# Designing an antibody Fv against a GrpB family protein

The binder covered a patch of a GrpB family protein where two helices offer mostly nonpolar side chains and an adjoining loop carries an aspartate. In the starting design, the antibody's light chain lay over the helices and its heavy chain met the loop. All structures and outcomes here reflect a prediction model's view of the interface, not laboratory measurements.

Target sequence: MADQVEIVDYEPAWPAMFTDLGAGLRTALGDVAARIDHIGSTSVPGLAAKPVIDIQISVQSFDPLDAFRMPLEALGFVYRADNPERTKRYFRETPGRRRTHVHVRQLGSFSQQFPLLFRDFLRSHPAAAAEYAAVKRRCAAQFRGDRHGYVEAKDPFVWEIIRRADAWAQHTGWTTGPSDA

Starting design: VH: EVQLQESGPSLVKPSQTLSLTCSVTGDSITSGSWSWIRKFPGNKLEYMGYINRDGIINYHPSLKSRISITRDTSKNQYYLQLNSVTTEDTATYYCARLDYGYWGQGTSVTVSS VL: DIVLTQSPATLSVTPGDSVSLSCRASQSVLAVLHWYQQKSHESPRLLIKYANNLVSGIPSRFSGSGSGTDFTLSINSVETEDFGMYFCQQRVRLPLTFGGGTKLEIK

Predicted starting complex, target first:
């Protein structure tokens, strides 16, 4: 059941949950965190999502690891050293706590910019957000219990959205706004 | 090597404004957050506030009505201003980069007639 | 505000003794608690970060433990250079707060 994908309706309390988590993260991490941002589907008002608060922490460098690992572990986050995505360092919530995925990424990298552009585009384009929600629900139903299959089935649409978001960025001159926390 | 040095008056009269300067060498003040902390007679430490890399400020709530923290990035300095001082503001004042445990040497300020 | 209460206020010891200093928080600070040493006429010196992480350059006779509300700084075999004030500090919630301090003095 750890792999079961469940999409729920948007929960209006999600922004407040991020705000509370983000304040603690900012206080503990201080200047190590160049940015602390609410990312992922729970950061888009009205968007149905897995009920997971995704947080991106942007750092100047992954080295030394302990610059952000120590404060994150002191807050009770669990480092997932086994995560194969080498463009981030990944932490999960204290067991039994609200599902919170913490993605530490290098400031200015594509991997760090992508989630912000994706989020901002969906925030500005309700029709695209609704299409994405429908795709997510369809993939979740089709790949119940198969998280990998869910992610793979979703990918073509995610890339379609990012191509549209990039065109939007070229037209509007999009840059990242202020750090959320 | 990062160094912080406080400067300012050692004696201030009640009701006046205390103004202190922290001069930073070895790093830019836009690289991080810079704090003011004071130690009262009796060895009690009080966090007063900070200014972060983006110029955003946090003040201790008990001081909010009379404290100001500012900076001059061209001089690599940041400043403390504490209005309407009383004898209870007599303390040693430190500037600090708390994230790394770097503190200035401190400057003793007495508020007295 | 999170109040940090340190005990004892003063601890008198002979060099070579092993000691423990207590810091208690009015609410949980998780493990986000630091320890400082301040000798006479010196600036505070950071000893321990995040409850139990010894800062580079600090002698191994210093160690920290605890989480939540109860924390301990231990000094194994006190040396004459260790006398001075010791403060805990929480960094989980603004405003940042310090404990009232423990004075470690020669008996």
């Amino acid at each position: 059941m750890a792999d079961q994908v469940e999409i729920v309706d948007y929960e209006p309390a999600w922004p407040a949950m991020f705000t509370d988590l983000g304040a603690g993260l900012r206080t503990a991490l201080g200047d190590v965190a160049a940015r602390i941002d609410h990312i992922g589907s729970t950061s888009v008002p009205g968007l149905a999502a897995k009920p997971v608060i995704d947080i991106q922490i942007s750092v100047q460098s992954f080295d030394p690891l302990d610059a952000f690992r120590m404060p994150l572990e002191a807050l009770g986050f669990v480092y997932r050293a086994d995560n194969p995505e080498r463009t981030k360092r990944y932490f999960r919530e204290t067991p039994g706590r609200r599902r919170t995925h913490v993605h530490v990424r290098q400031l200015g990298s594509f991997s760090q910019q992508f989630p912000l552009l994706f989020r901002d585009f969906l925030r500005s384009h309700p029709a695209a957000a609704a299409e994405y929600a429908a795709v997510k629900r369809r993939c979740a139903a089709q790949f119940r219990g198969d998280r990998h299959g869910y992610v793979e089935a979703k990918d073509p649409f995610v890339w379609e959205i990012i191509r549209r978001a990039d065109a939007w960025a070229q037209h509007t001159g999009w840059t990242t706004g202020p750090s959320d926390a | 090597e990062v160094q912080l040095q406080e400067s300012g008056p050692s004696l201030v009269k009640p009701s006046q404004t205390l103004s202190l300067t922290c001069s930073v060498t070895g790093d830019s003040i836009t690289s991080g957050s810079w704090s003011w902390i004071r130690k009262f007679p009796g060895n009690k430490l009080e966090y007063m506030g900070y200014i972060n890399r983006d110029g955003i400020i946090n003040y201790h709530p008990s001081l909010k009505s009379r404290i100001s923290i500012t900076r001059d990035t061209s001089k690599n300095q940041y400043y403390l201003q504490l209005n309407s001082v009383t004898t209870e503001d007599t303390a040693t004042y430190y500037c600090a980069r708390l994230d790394y445990g770097y503190w200035g040497q401190g400057t003793s300020v007495t508020v007295s007639s | 505000d999170i109040v940090l209460t340190q005990s004892p206020a003063t601890l008198s010891v002979t060099p070579g003794d092993s000691v423990s200093l207590s810091c208690r928080a009015s609410q949980s600070v998780l493990a986000v608690l630091h320890w400082y040493q301040q000798k006479s006429h010196e600036s505070p010196r950071l000893l321990i970060k995040y409850a139990n992480n010894l800062v580079s350059g600090i002698p191994s006779r210093f160690s920290g433990s605890g989480s939540g509300t109860d924390f301990t700084l231990s000094i194994n075999s006190v040396e004459t250079e260790d006398f001075g004030m010791y403060f805990c500090q929480q960094r989980v919630r603004l405003p940042l707060t310090f404990g009232g301090g423990t004075k470690l003095e020669i008996k």

Residues are numbered sequentially along each chain, not by an antibody scheme. Initially, heavy-chain S33, R53, R97 and D99 surrounded target D31. The light chain touched target T27 and A28 on one helix, and M70, P71, A74 and L75 on the other. Each variant was made from the best design so far and compared with it.

Variant 1. With heavy-chain I56R swapped in, the design ended up a stronger predicted binder. The CDR-H2 isoleucine had no steady target contact, whereas arginine hydrogen-bonded to the backbone of target S179, near the C terminus. Its length and hydrogen-bond donors probably supplied an extra anchor. The mutation was carried forward.

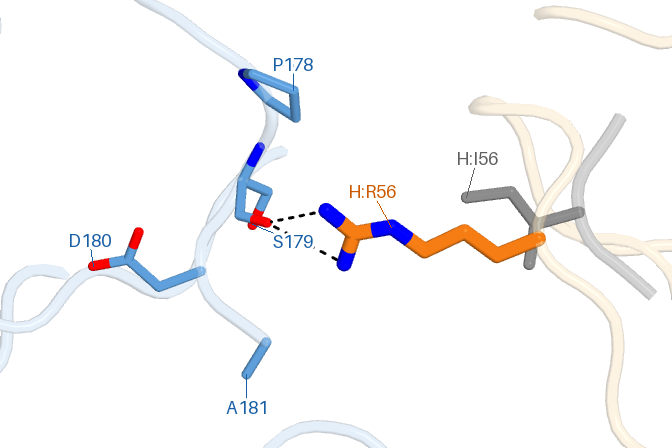
Heavy-chain I56R beside target P178, S179, D180 and A181, with the old side chain gray, the new one orange and target residues blue. Throughout, dashed lines are the polar contacts of just the one model drawn; a bond that most other predictions lack is treated as absent in the text.

Variant 2. According to the model, light-chain A31V likely diminished binding greatly. This CDR-L1 alanine had rested against target A74, their backbones joined by a hydrogen bond. With valine, the binder could not be placed reliably, perhaps because such a close approach left no room for a branched side chain. Alanine stayed.

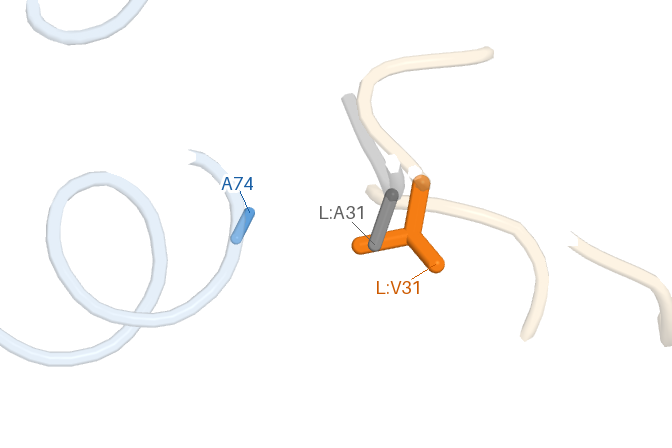
Light-chain A31V beside target A74.

Variant 3. The light-chain Y50W variant was predicted to bind about as well as the best design so far. In CDR-L2, tyrosine had hydrogen-bonded to the backbone of target A28 and lain against target M70, P71 and A74. Tryptophan lost the bond but pressed against all four residues, so its broader ring may have compensated. Tyrosine was retained.

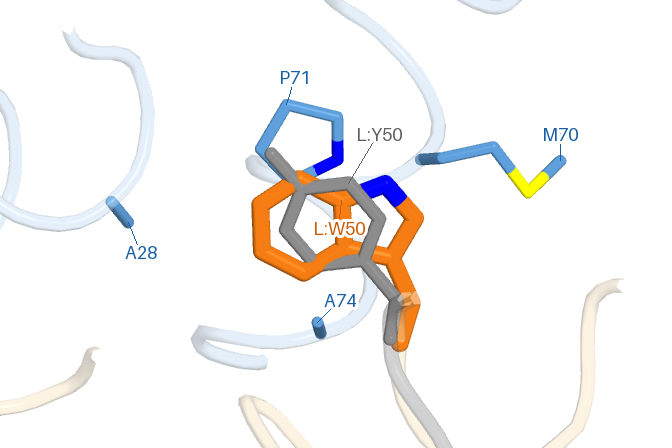
Light-chain Y50W with target A28, M70, P71 and A74.

Variant 4. After heavy-chain R56Y, the binder was predicted to hold the target more loosely. The hydrogen bond to the backbone of target S179 disappeared, and tyrosine, like the original isoleucine, found no lasting contact. Bulk alone apparently could not replace arginine's flexible reach, and arginine stayed.

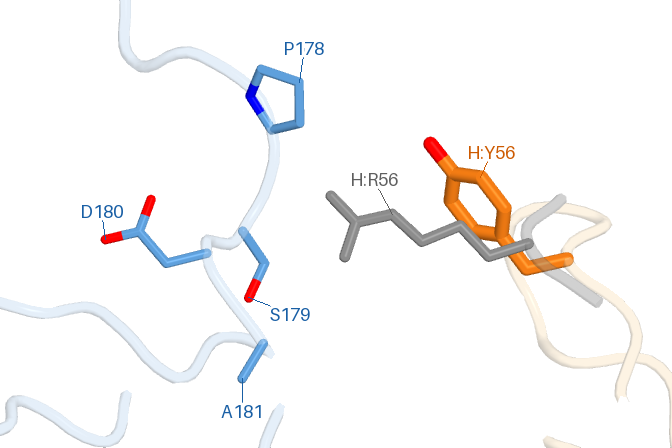
Heavy-chain R56Y with target P178, S179, D180 and A181.

Variant 5. With heavy-chain S33E and N52R plus light-chain V92Y and R93K, modelled engagement with the target likely intensified. In CDR-H2, where asparagine had made no steady contact, heavy-chain R52 hydrogen-bonded to the backbone of target A181 and lay against target R26 despite their shared positive charge. In CDR-H1, heavy-chain E33 kept the backbone hydrogen bond to target D31 but lost serine's other bond and brought a like charge close. In CDR-L3, light-chain Y92 settled against target L75, which valine had only grazed, while K93 brushed target T27 as arginine had. The new contacts may have outweighed the repulsions, but no single mutation could be credited. All four were carried forward.

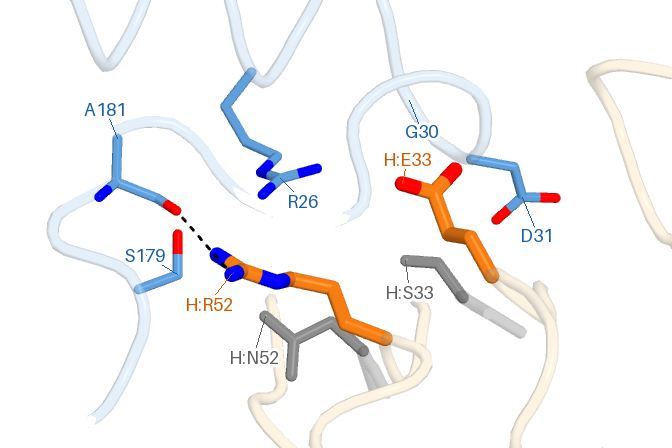
Heavy-chain S33E and N52R with target R26, G30, D31, S179 and A181.

Variant 6. Owing to heavy-chain S31R, the predicted interaction was undermined. The CDR-H1 serine had no steady contact, and arginine only skimmed target D31. Elsewhere, gains included a salt bridge from heavy-chain R53 to that aspartate, but heavy-chain E33 and D99 lost hydrogen bonds to it, and heavy-chain R52 lost its bond to target A181. The rearrangement seemingly cost more than it returned, and serine stayed.

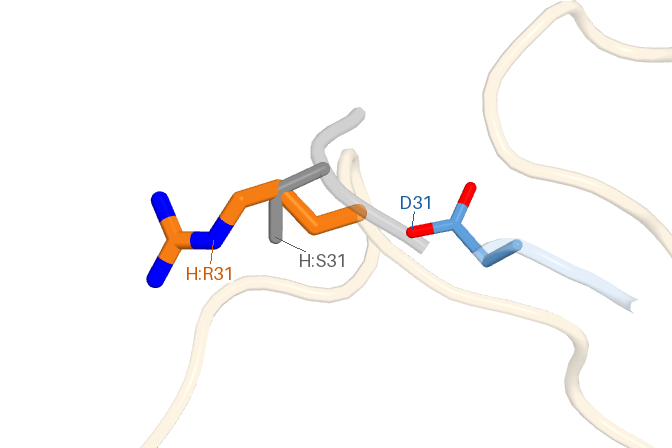
Heavy-chain S31R beside target D31.

Variant 7. Swapping in heavy-chain R52K with light-chain Y50R, R91I and Y92L gave a far weaker predicted binder. The replaced residues had provided hydrogen bonds to the target backbone at A181, A28 and T27, along with packing across both helices. The model found no dependable arrangement for the complex, so the damage could not be traced to one mutation. None was kept.

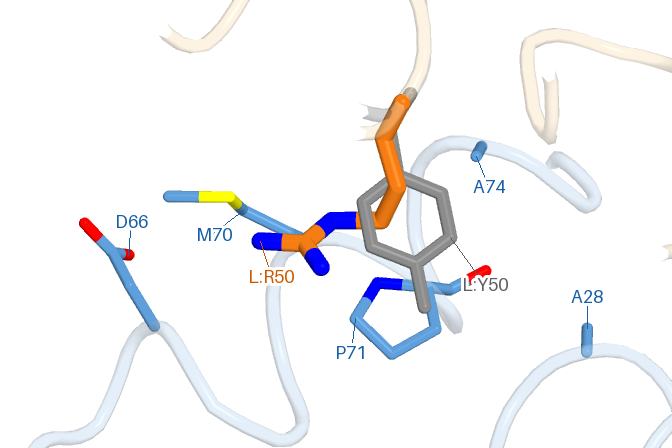
Light-chain Y50R, laid onto the earlier design's pose, with target A28, D66, M70, P71 and A74.

Variant 8. By the model's account, heavy-chain R53Y likely reduced binding sharply. This CDR-H2 arginine had been resting against target A34, a strand residue. A rigid ring may have fitted poorly where a flexible chain had lain, though the variant's placement was too uncertain to confirm that. Arginine stayed.

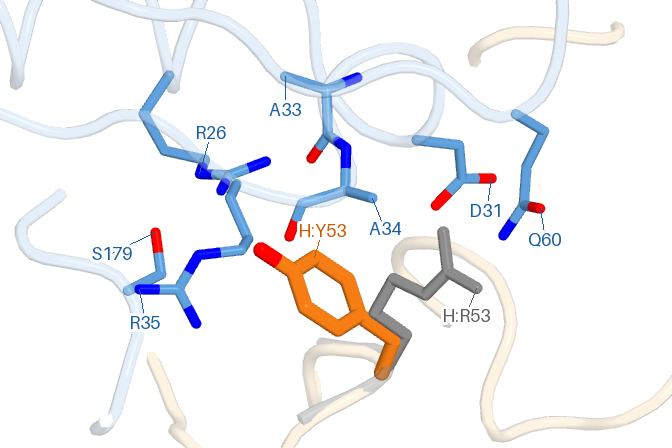
Heavy-chain R53Y, laid onto the earlier design's pose, with target R26, D31, A33, A34, R35, Q60 and S179.

Variant 9. For heavy-chain R53S, the prediction was that it bound the target worse. Serine traded the contact with target A34 for a hydrogen bond to target D31. Heavy-chain E33, R52 and D99 each lost a hydrogen bond, although heavy-chain R56 and light-chain R91 gained contacts. Arginine, which was retained, perhaps helped seat its neighbors in a way that neither serine nor tyrosine could.

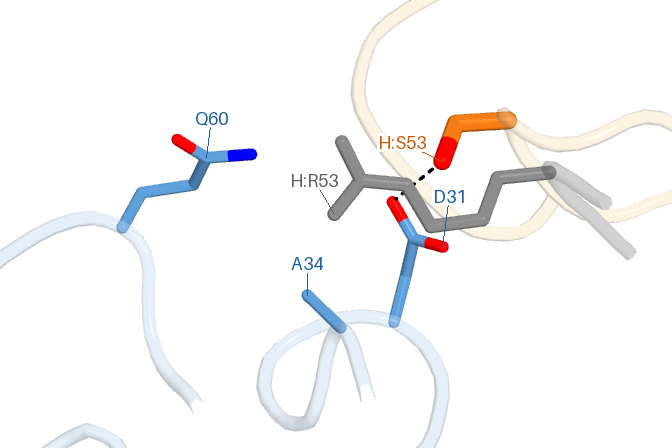
Heavy-chain R53S with target D31, A34 and Q60.

Variant 10. After heavy-chain R52N with light-chain L30I, R91I and Y92V, the binder was expected to hold on far more loosely. Light-chain L30, in CDR-L1, and Y92 had both leaned on target L75, while the two arginines had bonded to the target backbone. No trustworthy complex emerged, and the mutations were dropped. Variant 7 also contained light-chain R91I, making that CDR-L3 change a suspect, but both variants replaced heavy-chain R52 and light-chain Y92 as well.

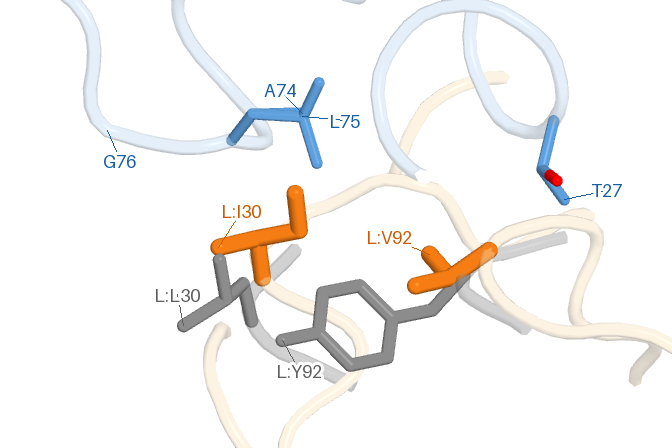
Light-chain L30I and Y92V, laid onto the earlier design's pose, with target T27, A74, L75 and G76.

Variant 11. The light-chain Y50L variant's computed engagement with the target likely faded. Leucine preserved the packing against target M70, P71 and A74 but lost the link to target A28. Tyrosine had reached that residue by a hydrogen bond and tryptophan by packing, suggesting that either route would serve. Tyrosine stayed.

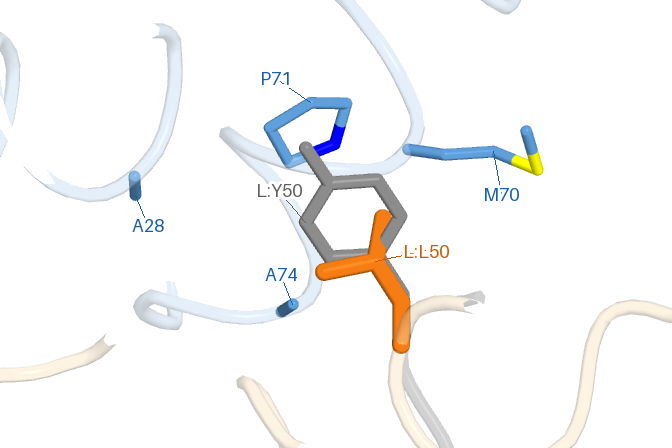
Light-chain Y50L with target A28, M70, P71 and A74.

Variant 12. Through heavy-chain R56N and D99Y plus light-chain Y50L and L96H, the modelled interaction was severely undermined. Heavy-chain R56 and D99 had bonded to the backbones of target S179 and D31, while light-chain L96, in CDR-L3, had only grazed target T27. Light-chain Y50L had already been unfavorable alone, but without a reliable structure the other contributions remained unclear. All four were discarded.

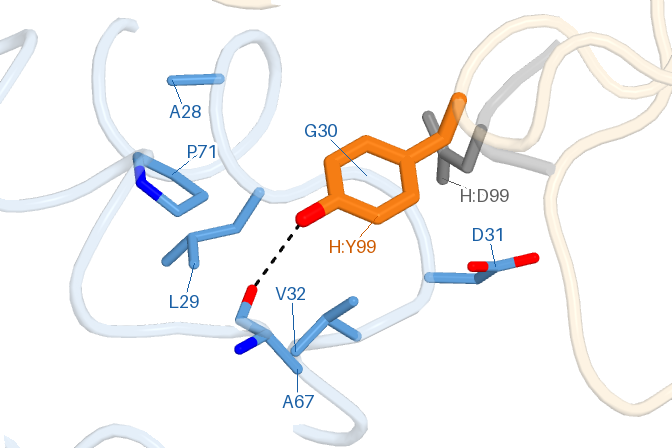
Heavy-chain D99Y with target A28, L29, G30, D31, V32, A67 and P71.

Variant 13. Swapping in heavy-chain D99T produced a stronger predicted binder. The CDR-H3 aspartate had hydrogen-bonded to the backbone of target D31 at the price of bringing two negative charges together. Neutral threonine kept the bond and nestled against that residue, probably relieving the repulsion. Heavy-chain Y100 also gained a hydrogen bond to target D31 and contact with target V32, while heavy-chain E33 gained packing against target D31. The mutation was carried forward.

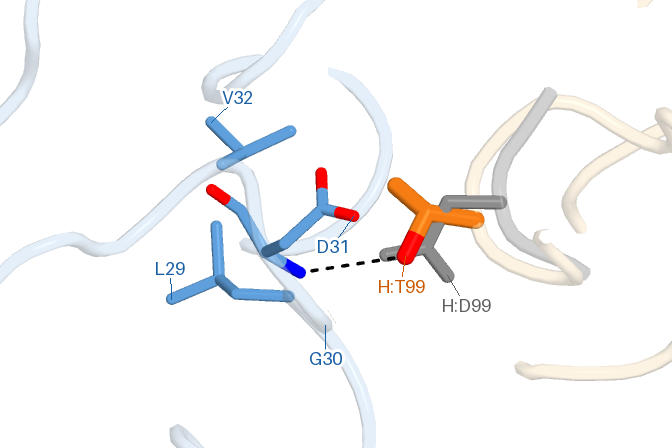
Heavy-chain D99T with target L29, G30, D31 and V32.

Variant 14. In the model's view, heavy-chain T99P likely diminished binding. Proline lost the hydrogen bond and snug contact with target D31, scarcely reaching it, although heavy-chain Y100 gained packing there. Proline is neutral too, but it donates no hydrogen bond and constrains the backbone, so neutrality alone seemed insufficient. Threonine stayed.

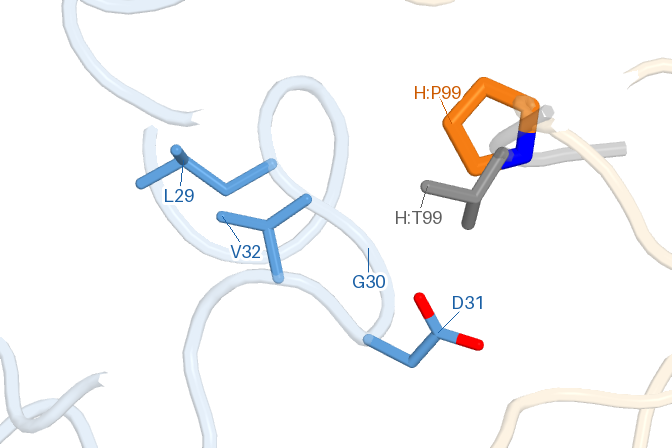
Heavy-chain T99P with target L29, G30, D31 and V32.

Variant 15. As for heavy-chain Y100I, its predicted binding was about the same. Isoleucine gave up the CDR-H3 tyrosine's contacts with target D31 and V32. Meanwhile, heavy-chain T99 shifted its hydrogen bond from the backbone of target D31 to the side chain and gained contact with target G30, which may have offset the loss. Tyrosine was retained.

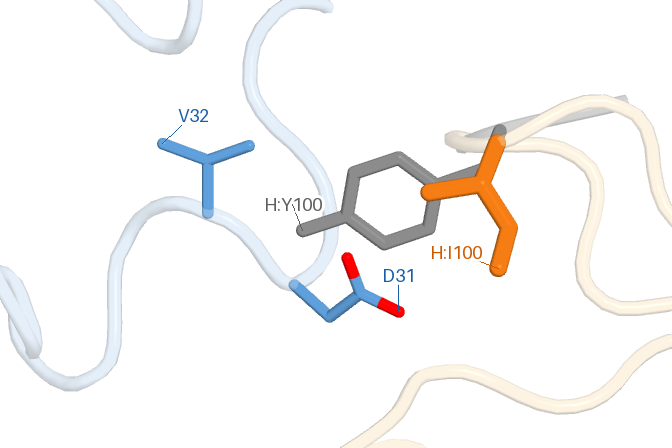
Heavy-chain Y100I with target D31 and V32.

Variant 16. After heavy-chain R97Y, the modelled grip was looser than that of the best design so far. The CDR-H3 arginine had formed a salt bridge with target D31, whereas tyrosine offered a hydrogen bond and packing without the charge. Heavy-chain R53 also lost its contact with target A34, and heavy-chain Y100 its contacts with target D31 and V32. A positive partner for the aspartate appeared valuable here, and arginine stayed.

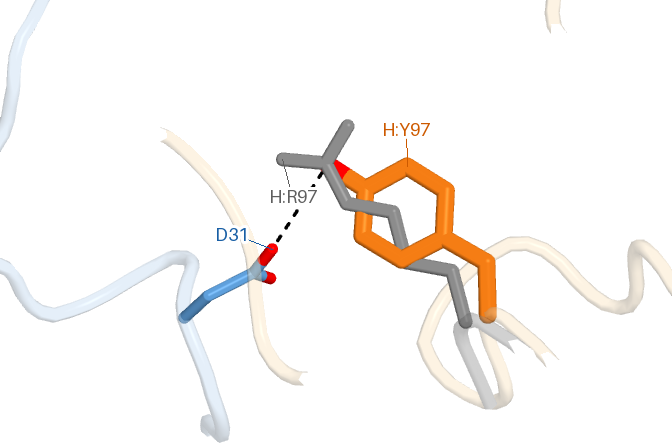
Heavy-chain R97Y beside target D31.

The best design overall was variant 13, which carried heavy-chain S33E, N52R, I56R and D99T with light-chain V92Y and R93K. It was predicted to bind far better than the starting design, with a confidently modelled interface.

Final design: VH: EVQLQESGPSLVKPSQTLSLTCSVTGDSITSGEWSWIRKFPGNKLEYMGYIRRDGRINYHPSLKSRISITRDTSKNQYYLQLNSVTTEDTATYYCARLTYGYWGQGTSVTVSS VL: DIVLTQSPATLSVTPGDSVSLSCRASQSVLAVLHWYQQKSHESPRLLIKYANNLVSGIPSRFSGSGSGTDFTLSINSVETEDFGMYFCQQRYKLPLTFGGGTKLEIK

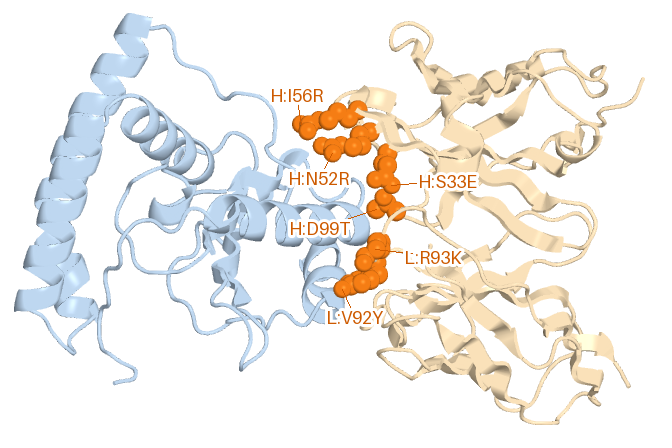
The whole final complex, with the target pale blue, the binder pale orange and side chains that differ from the start as orange spheres.

Around target D31, the predictions favored a salt bridge from heavy-chain R97, a small neutral hydrogen-bonding residue such as heavy-chain T99, and a flexible heavy-chain R53 that also reached target A34. Heavy-chain position 100 tolerated isoleucine. At the target's C terminus, they favored arginine bonding to the backbone, shown individually for heavy-chain R56 and only within a group for R52. Over the helices, they favored a small light-chain A31 and an aromatic at light-chain position 50 that reached target A28. Light-chain L30, R91 and Y92 also contacted the helices but were never tested alone.

The predictions argued against branching at light-chain position 31, leucine at light-chain position 50, aspartate or proline at heavy-chain position 99, and tyrosine in place of heavy-chain R53, R56 or R97. They also disfavored arginine at heavy-chain position 31, suggesting that positive charge near target D31 helps only where it leaves the surrounding hydrogen bonds intact.